# Tracing side-chain swaps in a minibinder against a CheW-like protein

The target was a CheW-like domain-containing protein from Armatimonadota.

Target sequence: MADNKYVIFKLGSERYGLPIESVERILPAQAVTKIPKTPKMLLGVFELRGTTIPTIDARIRFEMPEVDDSRNFVVILTDAGRCALRVDYVDGIQTFDEEQVDEKTSILEDRNDEMLAGIGKDGDVLTVLLNPSHVVPKNLKGKIAAAA

Starting minibinder sequence: MIKLPAATLKNYGKDEWIEAEAYLDGKKLTVKLKDGREFTRDNITEEDLKIGKELALQDENGEVWISKIKKYLN

A model of the two together, with the target as the first chain:
């Protein structure tokens, strides 16, 4: 299906990959309009070509310390609609062949967390490969769908 | 400032790679289209410049494009 290509983004020193077919756009981080009474990780919404896009902070989603200098929004296509993930920055695009990917079974046995799809290896450099359909928490999918 | 041998740029979301000129000044990579648009990235490492690596760069407005540096044949 995919060319085994991933959009690579950074959170601190950690590398994450999203399947390239799930990423619609990569934008500079920008101001969003806050939505009252929503979880902190839902930063707000912004407009992209006439469509309202809800934005989630990746560091909060992944339970990492927040920063004030995130540089990019990664717009993801999800089953609930479009959603932007605010990240420290996008590094580029990388291909991981089958032999470069540790299957999630060996790492994720007995886990219910479907957000992780595997680990991409490039020498000593590891990249956490994500399942885009599970990056958005279940409790926010309704708000994502309403904004789309 | 060092001109790199060959480079291409691609708008994210499009399938077309466009010929470009790449310059490295210290750790800052600048890649220019023939129409004058420039895309840059700071803190470039040797790993970032490996042949075929698709690296994210930004223009002055923050628009992200992808560069690919080609190795010259010896």
């Amino acid at each position: 299906m995919a060319d085994n290509k991933y959009v690579i983004f950074k959170l601190g020193s950690e590398r994450y990959g999203l399947p390239i077919e799930s990423v619609e756009r990569i934008l500079p981080a920008q101001a969003v309009t806050k939505i009252p009474k929503t979880p902190k990780m839902l930063l707000g919404v912004f407009e992209l070509r006439g469509t309202t896009i809800p934005t989630i902070d990746a560091r909060i989603r992944f339970e990492m310390p927040e920063v004030d200098d995130s540089r990019n929004f990664v717009v993801i296509l999800t089953d609930a609609g479009r959603c932007a993930l605010r990240v420290d920055y996008v590094d580029g695009i990388q291909t991981f062949d089958e032999e470069q990917v540790d299957e999630k079974t060996s790492i994720l046995e007995d886990r219910n967390d479907e957000m992780l799809a595997g680990i991409g290896k490039d020498g000593d450099v590891l990249t956490v490969l994500l399942n885009p359909s599970h990056v958005v928490p279940k409790n926010l999918k309704g708000k994502i769908a309403a904004a789309a | 400032m060092i001109k790199l041998p060959a480079a291409t740029l691609k708008n994210y979301g499009k399938d077309e790679w466009i010929e470009a000129e790449a310059y490295l000044d210290g750790k800052k990579l600048t890649v220019k289209l023939k129409d004058g648009r420039e895309f840059t990235r700071d803190n470039i490492t040797e790993e970032d410049l490996k042949i075929g690596k698709e690296l994210a760069l930004q223009d002055e407005n923050g628009e992200v494009w992808i560069s690919k540096i080609k190795k010259y044949l010896n």

All structures and binding effects here were computed rather than measured, and they may be mistaken.

## Round 1: L55A and E63G

Binder L55 and E63 sat on neighbouring strands, L55 grazing target D91 and G92, and E63 grazing target P28. Predicted binding was weaker with the two swaps, so the starting design remained the parent sequence. The variant could not be placed reliably on the target. Such light contacts hardly explained the loss, though a flexible glycine may have loosened its strand.

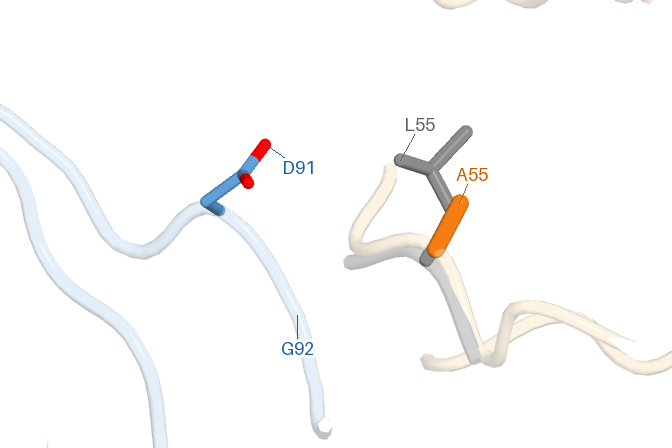
L55A beside target D91 and G92, with the old side chain in gray, the new one in orange and target residues in blue. The close-ups each come from a single predicted structure, whose polar contacts are dashed; the discussion ignores those that don't recur across predictions.

## Round 2: R41K, D48E, L55M and N61I

Binder R41, on a strand, formed a salt bridge with target D91 and hydrogen-bonded to its backbone. Binder D48, in a helix, had no lasting contact, while L55 brushed target D91 and G92, and loop residue N61 brushed target P28.

The variant was predicted to bind far more weakly and was dropped. Its position on the target was uncertain. Lysine keeps arginine's charge but lacks its branched set of hydrogen-bond donors, which may have mattered at target D91.

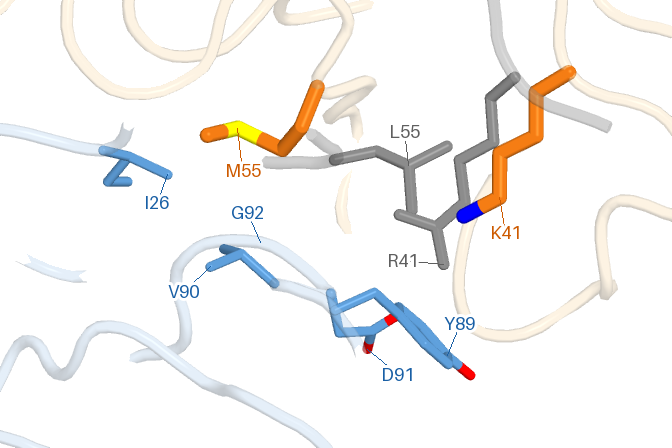
R41K and L55M overlaid on the earlier pose, near target I26, Y89, V90, D91 and G92.

## Round 3: Y12V and V64D

From a binder loop, Y12 lay against target V7, I20, V23, R25, I26 and I93, and hydrogen-bonded to the backbone of V23. Binder V64, on a strand, rested on target I26.

Predicted binding became much weaker, and the parent sequence stayed. No dependable arrangement emerged. Valine probably covered little of the tyrosine's largely hydrophobic patch, while aspartate would have put a charge against an isoleucine.

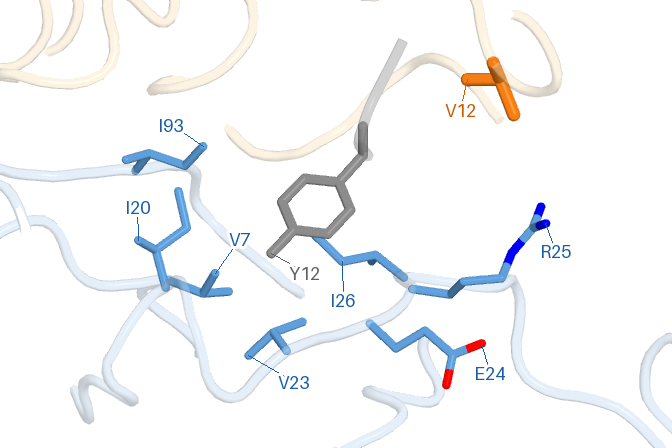
Y12V overlaid on the earlier pose, among target V7, I20, V23, E24, R25, I26 and I93.

## Round 4: E47W, E54K, A56S and I66V

Binder E47, in the helix, lay near the like-charged target D122. Binder loop residue E54 formed a salt bridge with target K5 and met target I93 through both packing and a backbone hydrogen bond. On the binder's strands, A56 nestled against target V90 and D91, pairing backbones with D91, and I66 leaned on target I93.

This set was discarded, with far weaker predicted binding and no trustworthy complex. Any relief of repulsion near target D122 may have been outweighed by facing target K5 with another lysine.

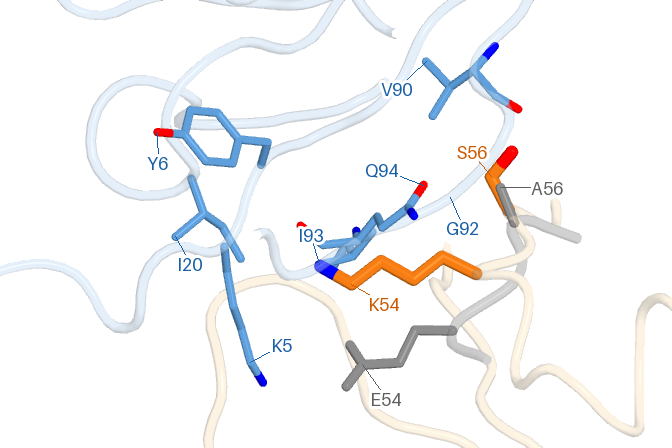
E54K and A56S overlaid on the earlier pose, with target K5, Y6, I20, V90, G92, I93 and Q94.

## Round 5: E54L and V64K

Binder E54 bridged to target K5 and lay along I93, while binder V64 touched target I26. Binding was computed to be much weaker, leaving the parent sequence in place. The variant found no convincing placement. The pair removed a charge from a salt bridge and added one at a hydrophobic contact, and either could have been costly.

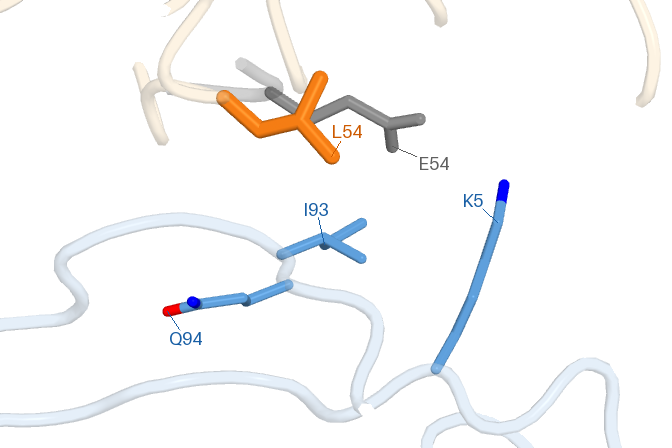
E54L overlaid on the earlier pose, next to target K5, I93 and Q94.

## Round 6: L55E and N61G

Both old binder residues made only glancing contact, L55 with target D91 and G92, and N61 with target P28. The prediction was for far weaker binding, so neither swap was kept. How the variant sat was unresolved. The old contacts explained little, but a glutamate near target D91 might have been repelled.

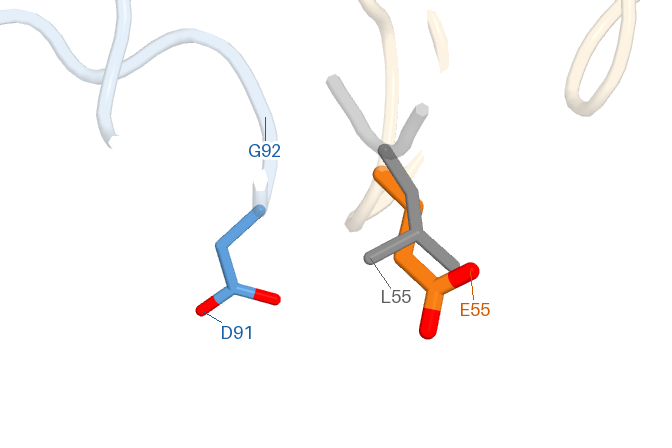
L55E beside target D91 and G92.

## Round 7: Y12Q and G13D

Binder Y12 covered the target patch around V7, I20, V23, R25, I26 and I93, with a hydrogen bond to the V23 backbone. Its loop neighbour G13 had no persistent contact.

Predicted binding was stronger, and this variant became the parent sequence. Binder Q12 rested on target I26 and hydrogen-bonded to its backbone, while binder D13 formed salt bridges with target R25 and R49. These polar contacts plausibly more than repaid the loss of the ring's broad packing, although neither swap was tested alone.

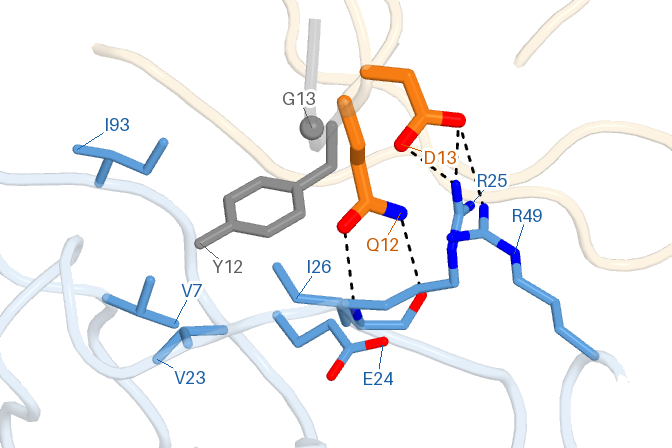
Y12Q and G13D with target V7, V23, E24, R25, I26, R49 and I93.

## Round 8: R41S and L55V

In the new parent sequence, binder R41 held target D91 by a salt bridge, a hydrogen bond to its backbone and close packing. Binder L55 skimmed target D91 and G92.

The pair made predicted binding far weaker and was set aside. No reliable pose was found. Serine is short and uncharged, so it probably could not replace arginine's hold on the aspartate.

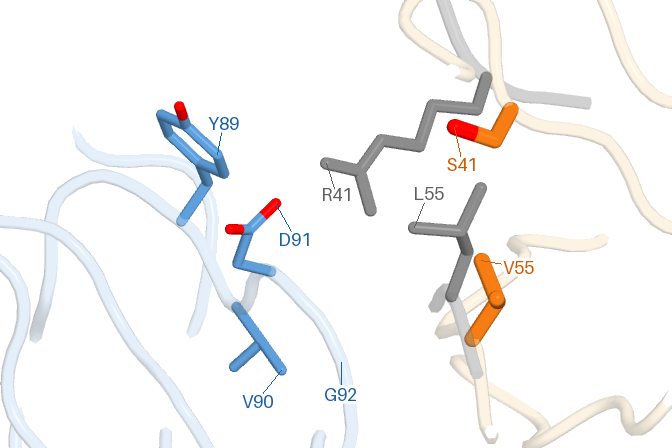
R41S and L55V near target Y89, V90, D91 and G92.

## Round 9: R41A, E54D, A56L and I66K

Binder R41 and E54 supplied salt bridges to target D91 and K5, respectively. Binder A56 sat against target V90 and paired with the D91 backbone, and binder I66 touched target I93.

Much weaker binding was predicted, and the parent sequence stood. The complex was too uncertain to yield contacts. Besides disturbing the salt bridges, the swaps may have crowded the closely paired backbones with leucine and put lysine's charge against target I93.

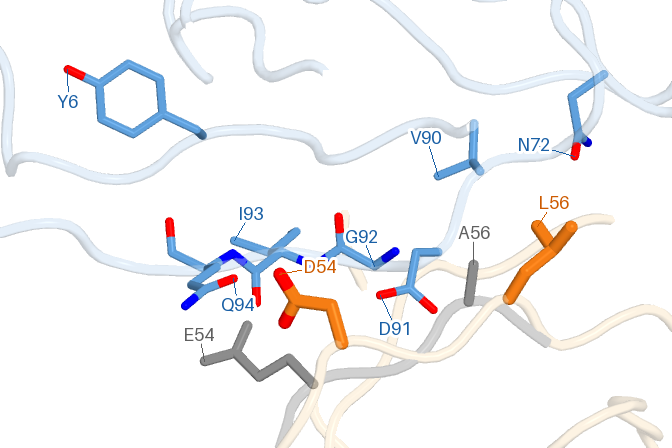
A56L and E54D overlaid on the earlier pose, with target Y6, N72, V90, D91, G92, I93 and Q94.

## Round 10: E54W and G62Y

Binder E54 engaged target K5 and I93, whereas binder G62, on a strand, only just reached target P28. With both aromatics in place, modelled binding was far weaker, and they were not retained. The variant lacked a well-defined position. Tryptophan could not form a salt bridge with K5, and tyrosine may have been hard to fit where glycine had been.

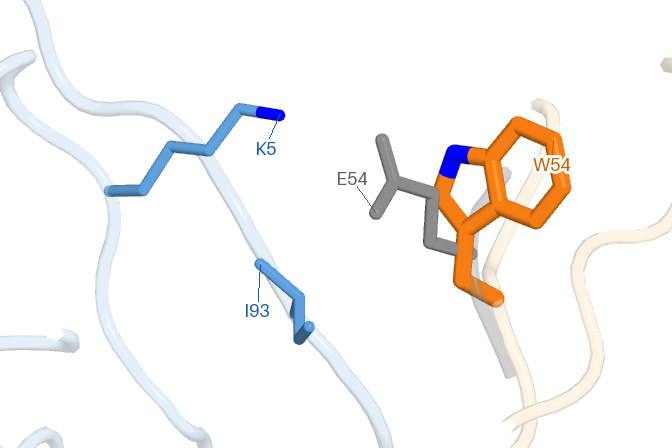
E54W overlaid on the earlier pose, beside target K5 and I93.

## Round 11: D13Q and V64P

Binder D13 paired with target R25 and R49, and binder V64 lay on target I26. This variant was passed over because its predicted binding was much weaker. It could not be positioned with any certainty. Glutamine removed the charge facing the arginines, and proline, which lacks a backbone NH, may have distorted the strand beside target I26.

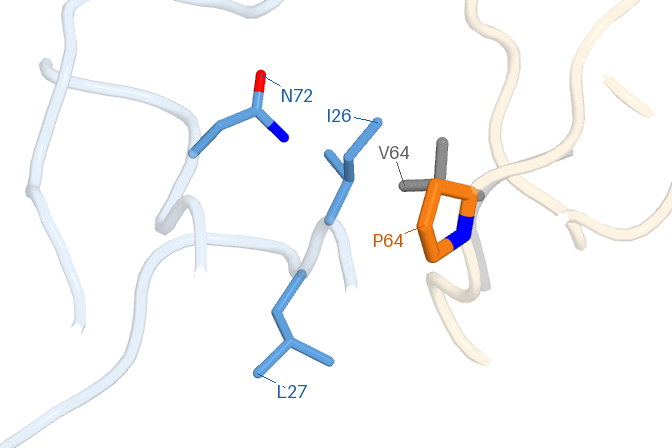
V64P overlaid on the earlier pose, near target I26, L27 and N72.

## Round 12: E54D and I66V

Binder E54 and I66 both touched target I93, and E54 also reached target K5. Each swap shortened a side chain by one carbon. Predicted binding turned out far weaker, so the parent sequence was unchanged. No credible pose remained. Since charge and hydrophobic character were preserved, reach probably mattered at one or both positions.

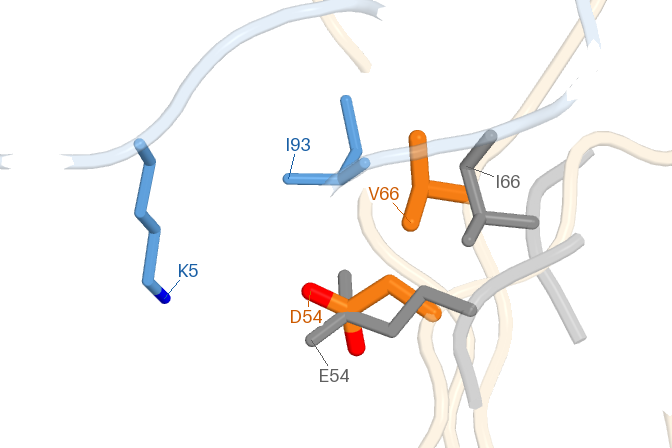
E54D and I66V with target K5 and I93.

## Round 13: E54H and L55I

Binder E54 tied its loop to target K5 and I93, while the adjacent L55 lightly met target D91 and G92. The calculation gave much weaker binding, and both swaps were abandoned. The variant's placement was doubtful. Histidine carries no negative charge, making loss of the K5 salt bridge a likely contributor.

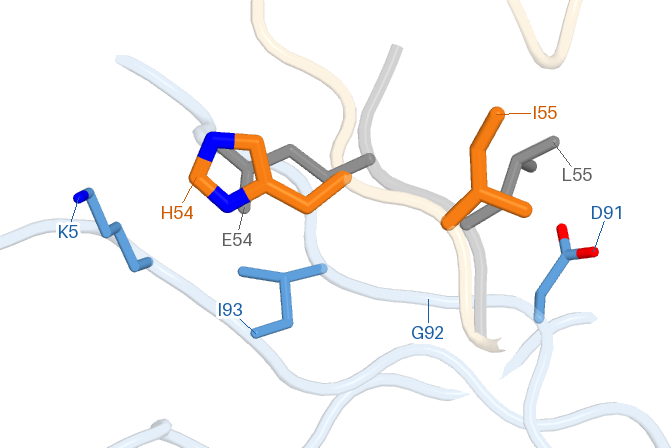
E54H and L55I beside target K5, D91, G92 and I93.

## Round 14: Q12V, E54W, L55T and V64W

Binder Q12 and V64 both contacted target I26, with Q12 hydrogen-bonding to its backbone. Binder E54 met target K5 and I93, and L55 grazed target D91 and G92.

Far weaker predicted binding kept this variant from replacing the parent sequence. Its contacts could not be assigned. The swaps removed polar side chains from two contact sites, and the bulky tryptophans may have fitted poorly.

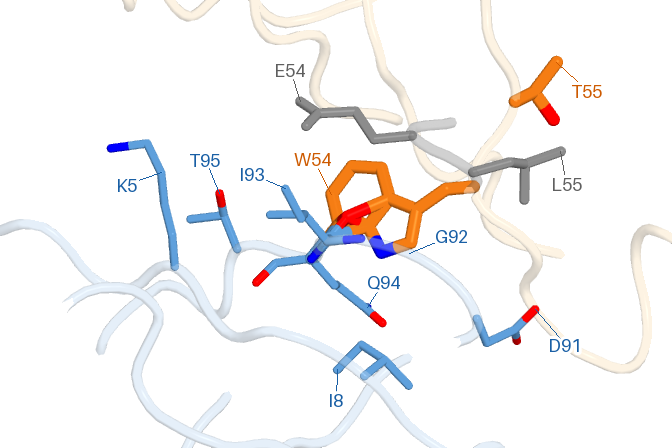
E54W and L55T with target K5, I8, D91, G92, I93, Q94 and T95.

## Round 15: Q12N, R41V, D48S and A56G

Binder Q12 hydrogen-bonded to the backbone of target I26. Around target D91, binder R41 made a salt bridge, D48 brought a like charge close, and A56 paired backbones while touching target V90.

Binding was predicted to be much weaker, and the set was not carried forward. No clear binding mode appeared. Removing the repelling aspartate perhaps counted for less than losing the arginine and the alanine's packing.

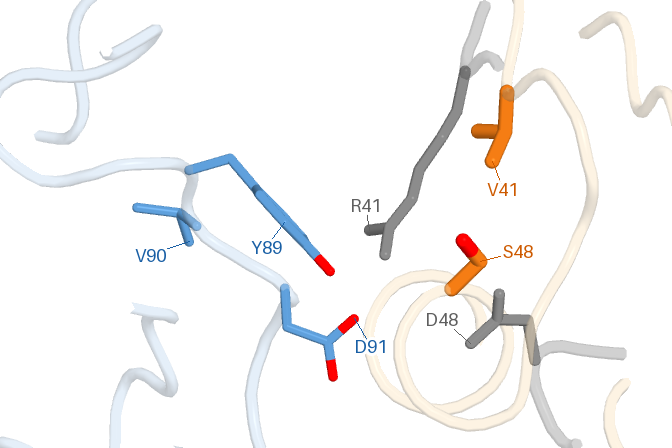
R41V and D48S overlaid on the earlier pose, near target Y89, V90 and D91.

## Round 16: D13W and E54V

Binder D13 formed salt bridges with target R25 and R49, and binder E54 formed one with target K5 while lying along I93. The parent sequence survived, as predicted binding was far weaker for the variant. Its pose was again unreliable. Neither hydrophobic replacement could pair with those positive charges, which probably contributed.

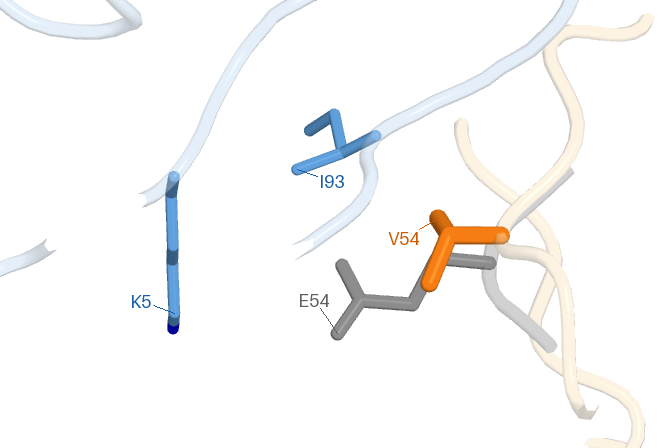
E54V next to target K5 and I93.

## Round 17: Q12F, L55A, Q58E and S67N

Binder Q12 touched target I26 and hydrogen-bonded to its backbone. On the binder's strands, L55 brushed target D91 and G92, Q58 hydrogen-bonded to target N72, and S67 had no consistent partner.

Predicted binding was far stronger, and all four swaps were kept. Binder F12 spread across target V7, I20, V23, E24, R25 and I26, and binder E58 formed a salt bridge with target R71. Binder A55 still only grazed the target, and N67 made no regular contact.

The binder also shifted. Its K53 and E63 gained salt bridges with target D91 and R25, respectively, and its A56 gained packing against D91. Meanwhile, binder D13 lost its salt bridges and R41 lost its packing on target D91. The ring's broad coverage and the new charge pairs plausibly explained the gain, but no single swap could be credited. L55A had also appeared in round 1, so alanine there was tolerated in at least this setting.

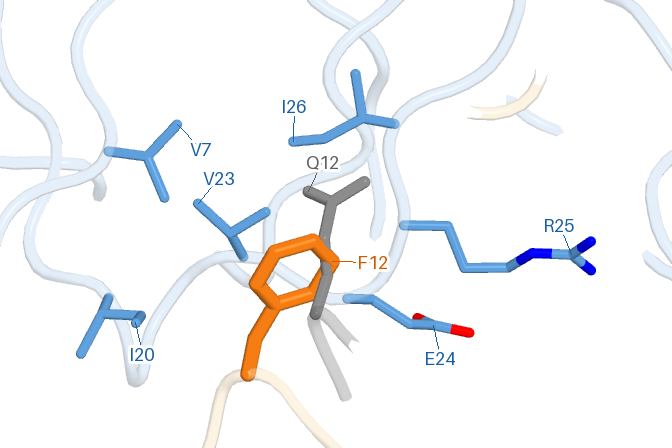
Q12F with the old binder overlaid on the new pose, among target V7, I20, V23, E24, R25 and I26.

## What this target wants from a binder

The best design came from round 17 and carried Y12F, G13D, L55A, Q58E and S67N relative to the start. Its predicted binding was far stronger than the starting design's, and its interface was modelled with confidence.

Final sequence: MIKLPAATLKNFDKDEWIEAEAYLDGKKLTVKLKDGREFTRDNITEEDLKIGKEAALEDENGEVWINKIKKYLN

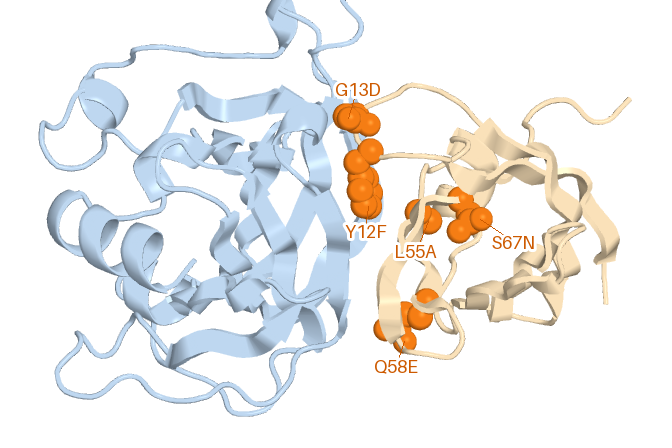
The whole final complex, with the target in pale blue, the binder in pale orange and side chains that differ from the start as orange spheres.

The predictions favored a binder that paired backbones with the target's strands: binder E54 with target I93, A56 with D91, and V64 with I26. Hydrophobic side chains supported this pairing, with a small alanine at binder position 56, valine at 64 and isoleucine at 66, the last against target G92 and I93. At binder position 12, the best design laid an aromatic ring on the patch around target V7, I20, V23 and I26, although glutamine had served alongside binder D13.

Around this core, the predictions favored complementary charges. Binder R41 and K53 faced target D91, while binder glutamates at 54, 58 and 63 faced target K5, R71 and R25, respectively. Binder D13 was retained, but its salt bridges were absent from the final pose.

Every variant that replaced binder R41, E54, A56, V64 or I66 had much weaker predicted binding, even with similar residues such as lysine at 41 or aspartate at 54. Those swaps always came with others, so their individual costs remained uncertain. On that evidence, the predictions favored preserving the reach of those charged side chains and avoiding charge, proline or extra bulk at the hydrophobic strand contacts.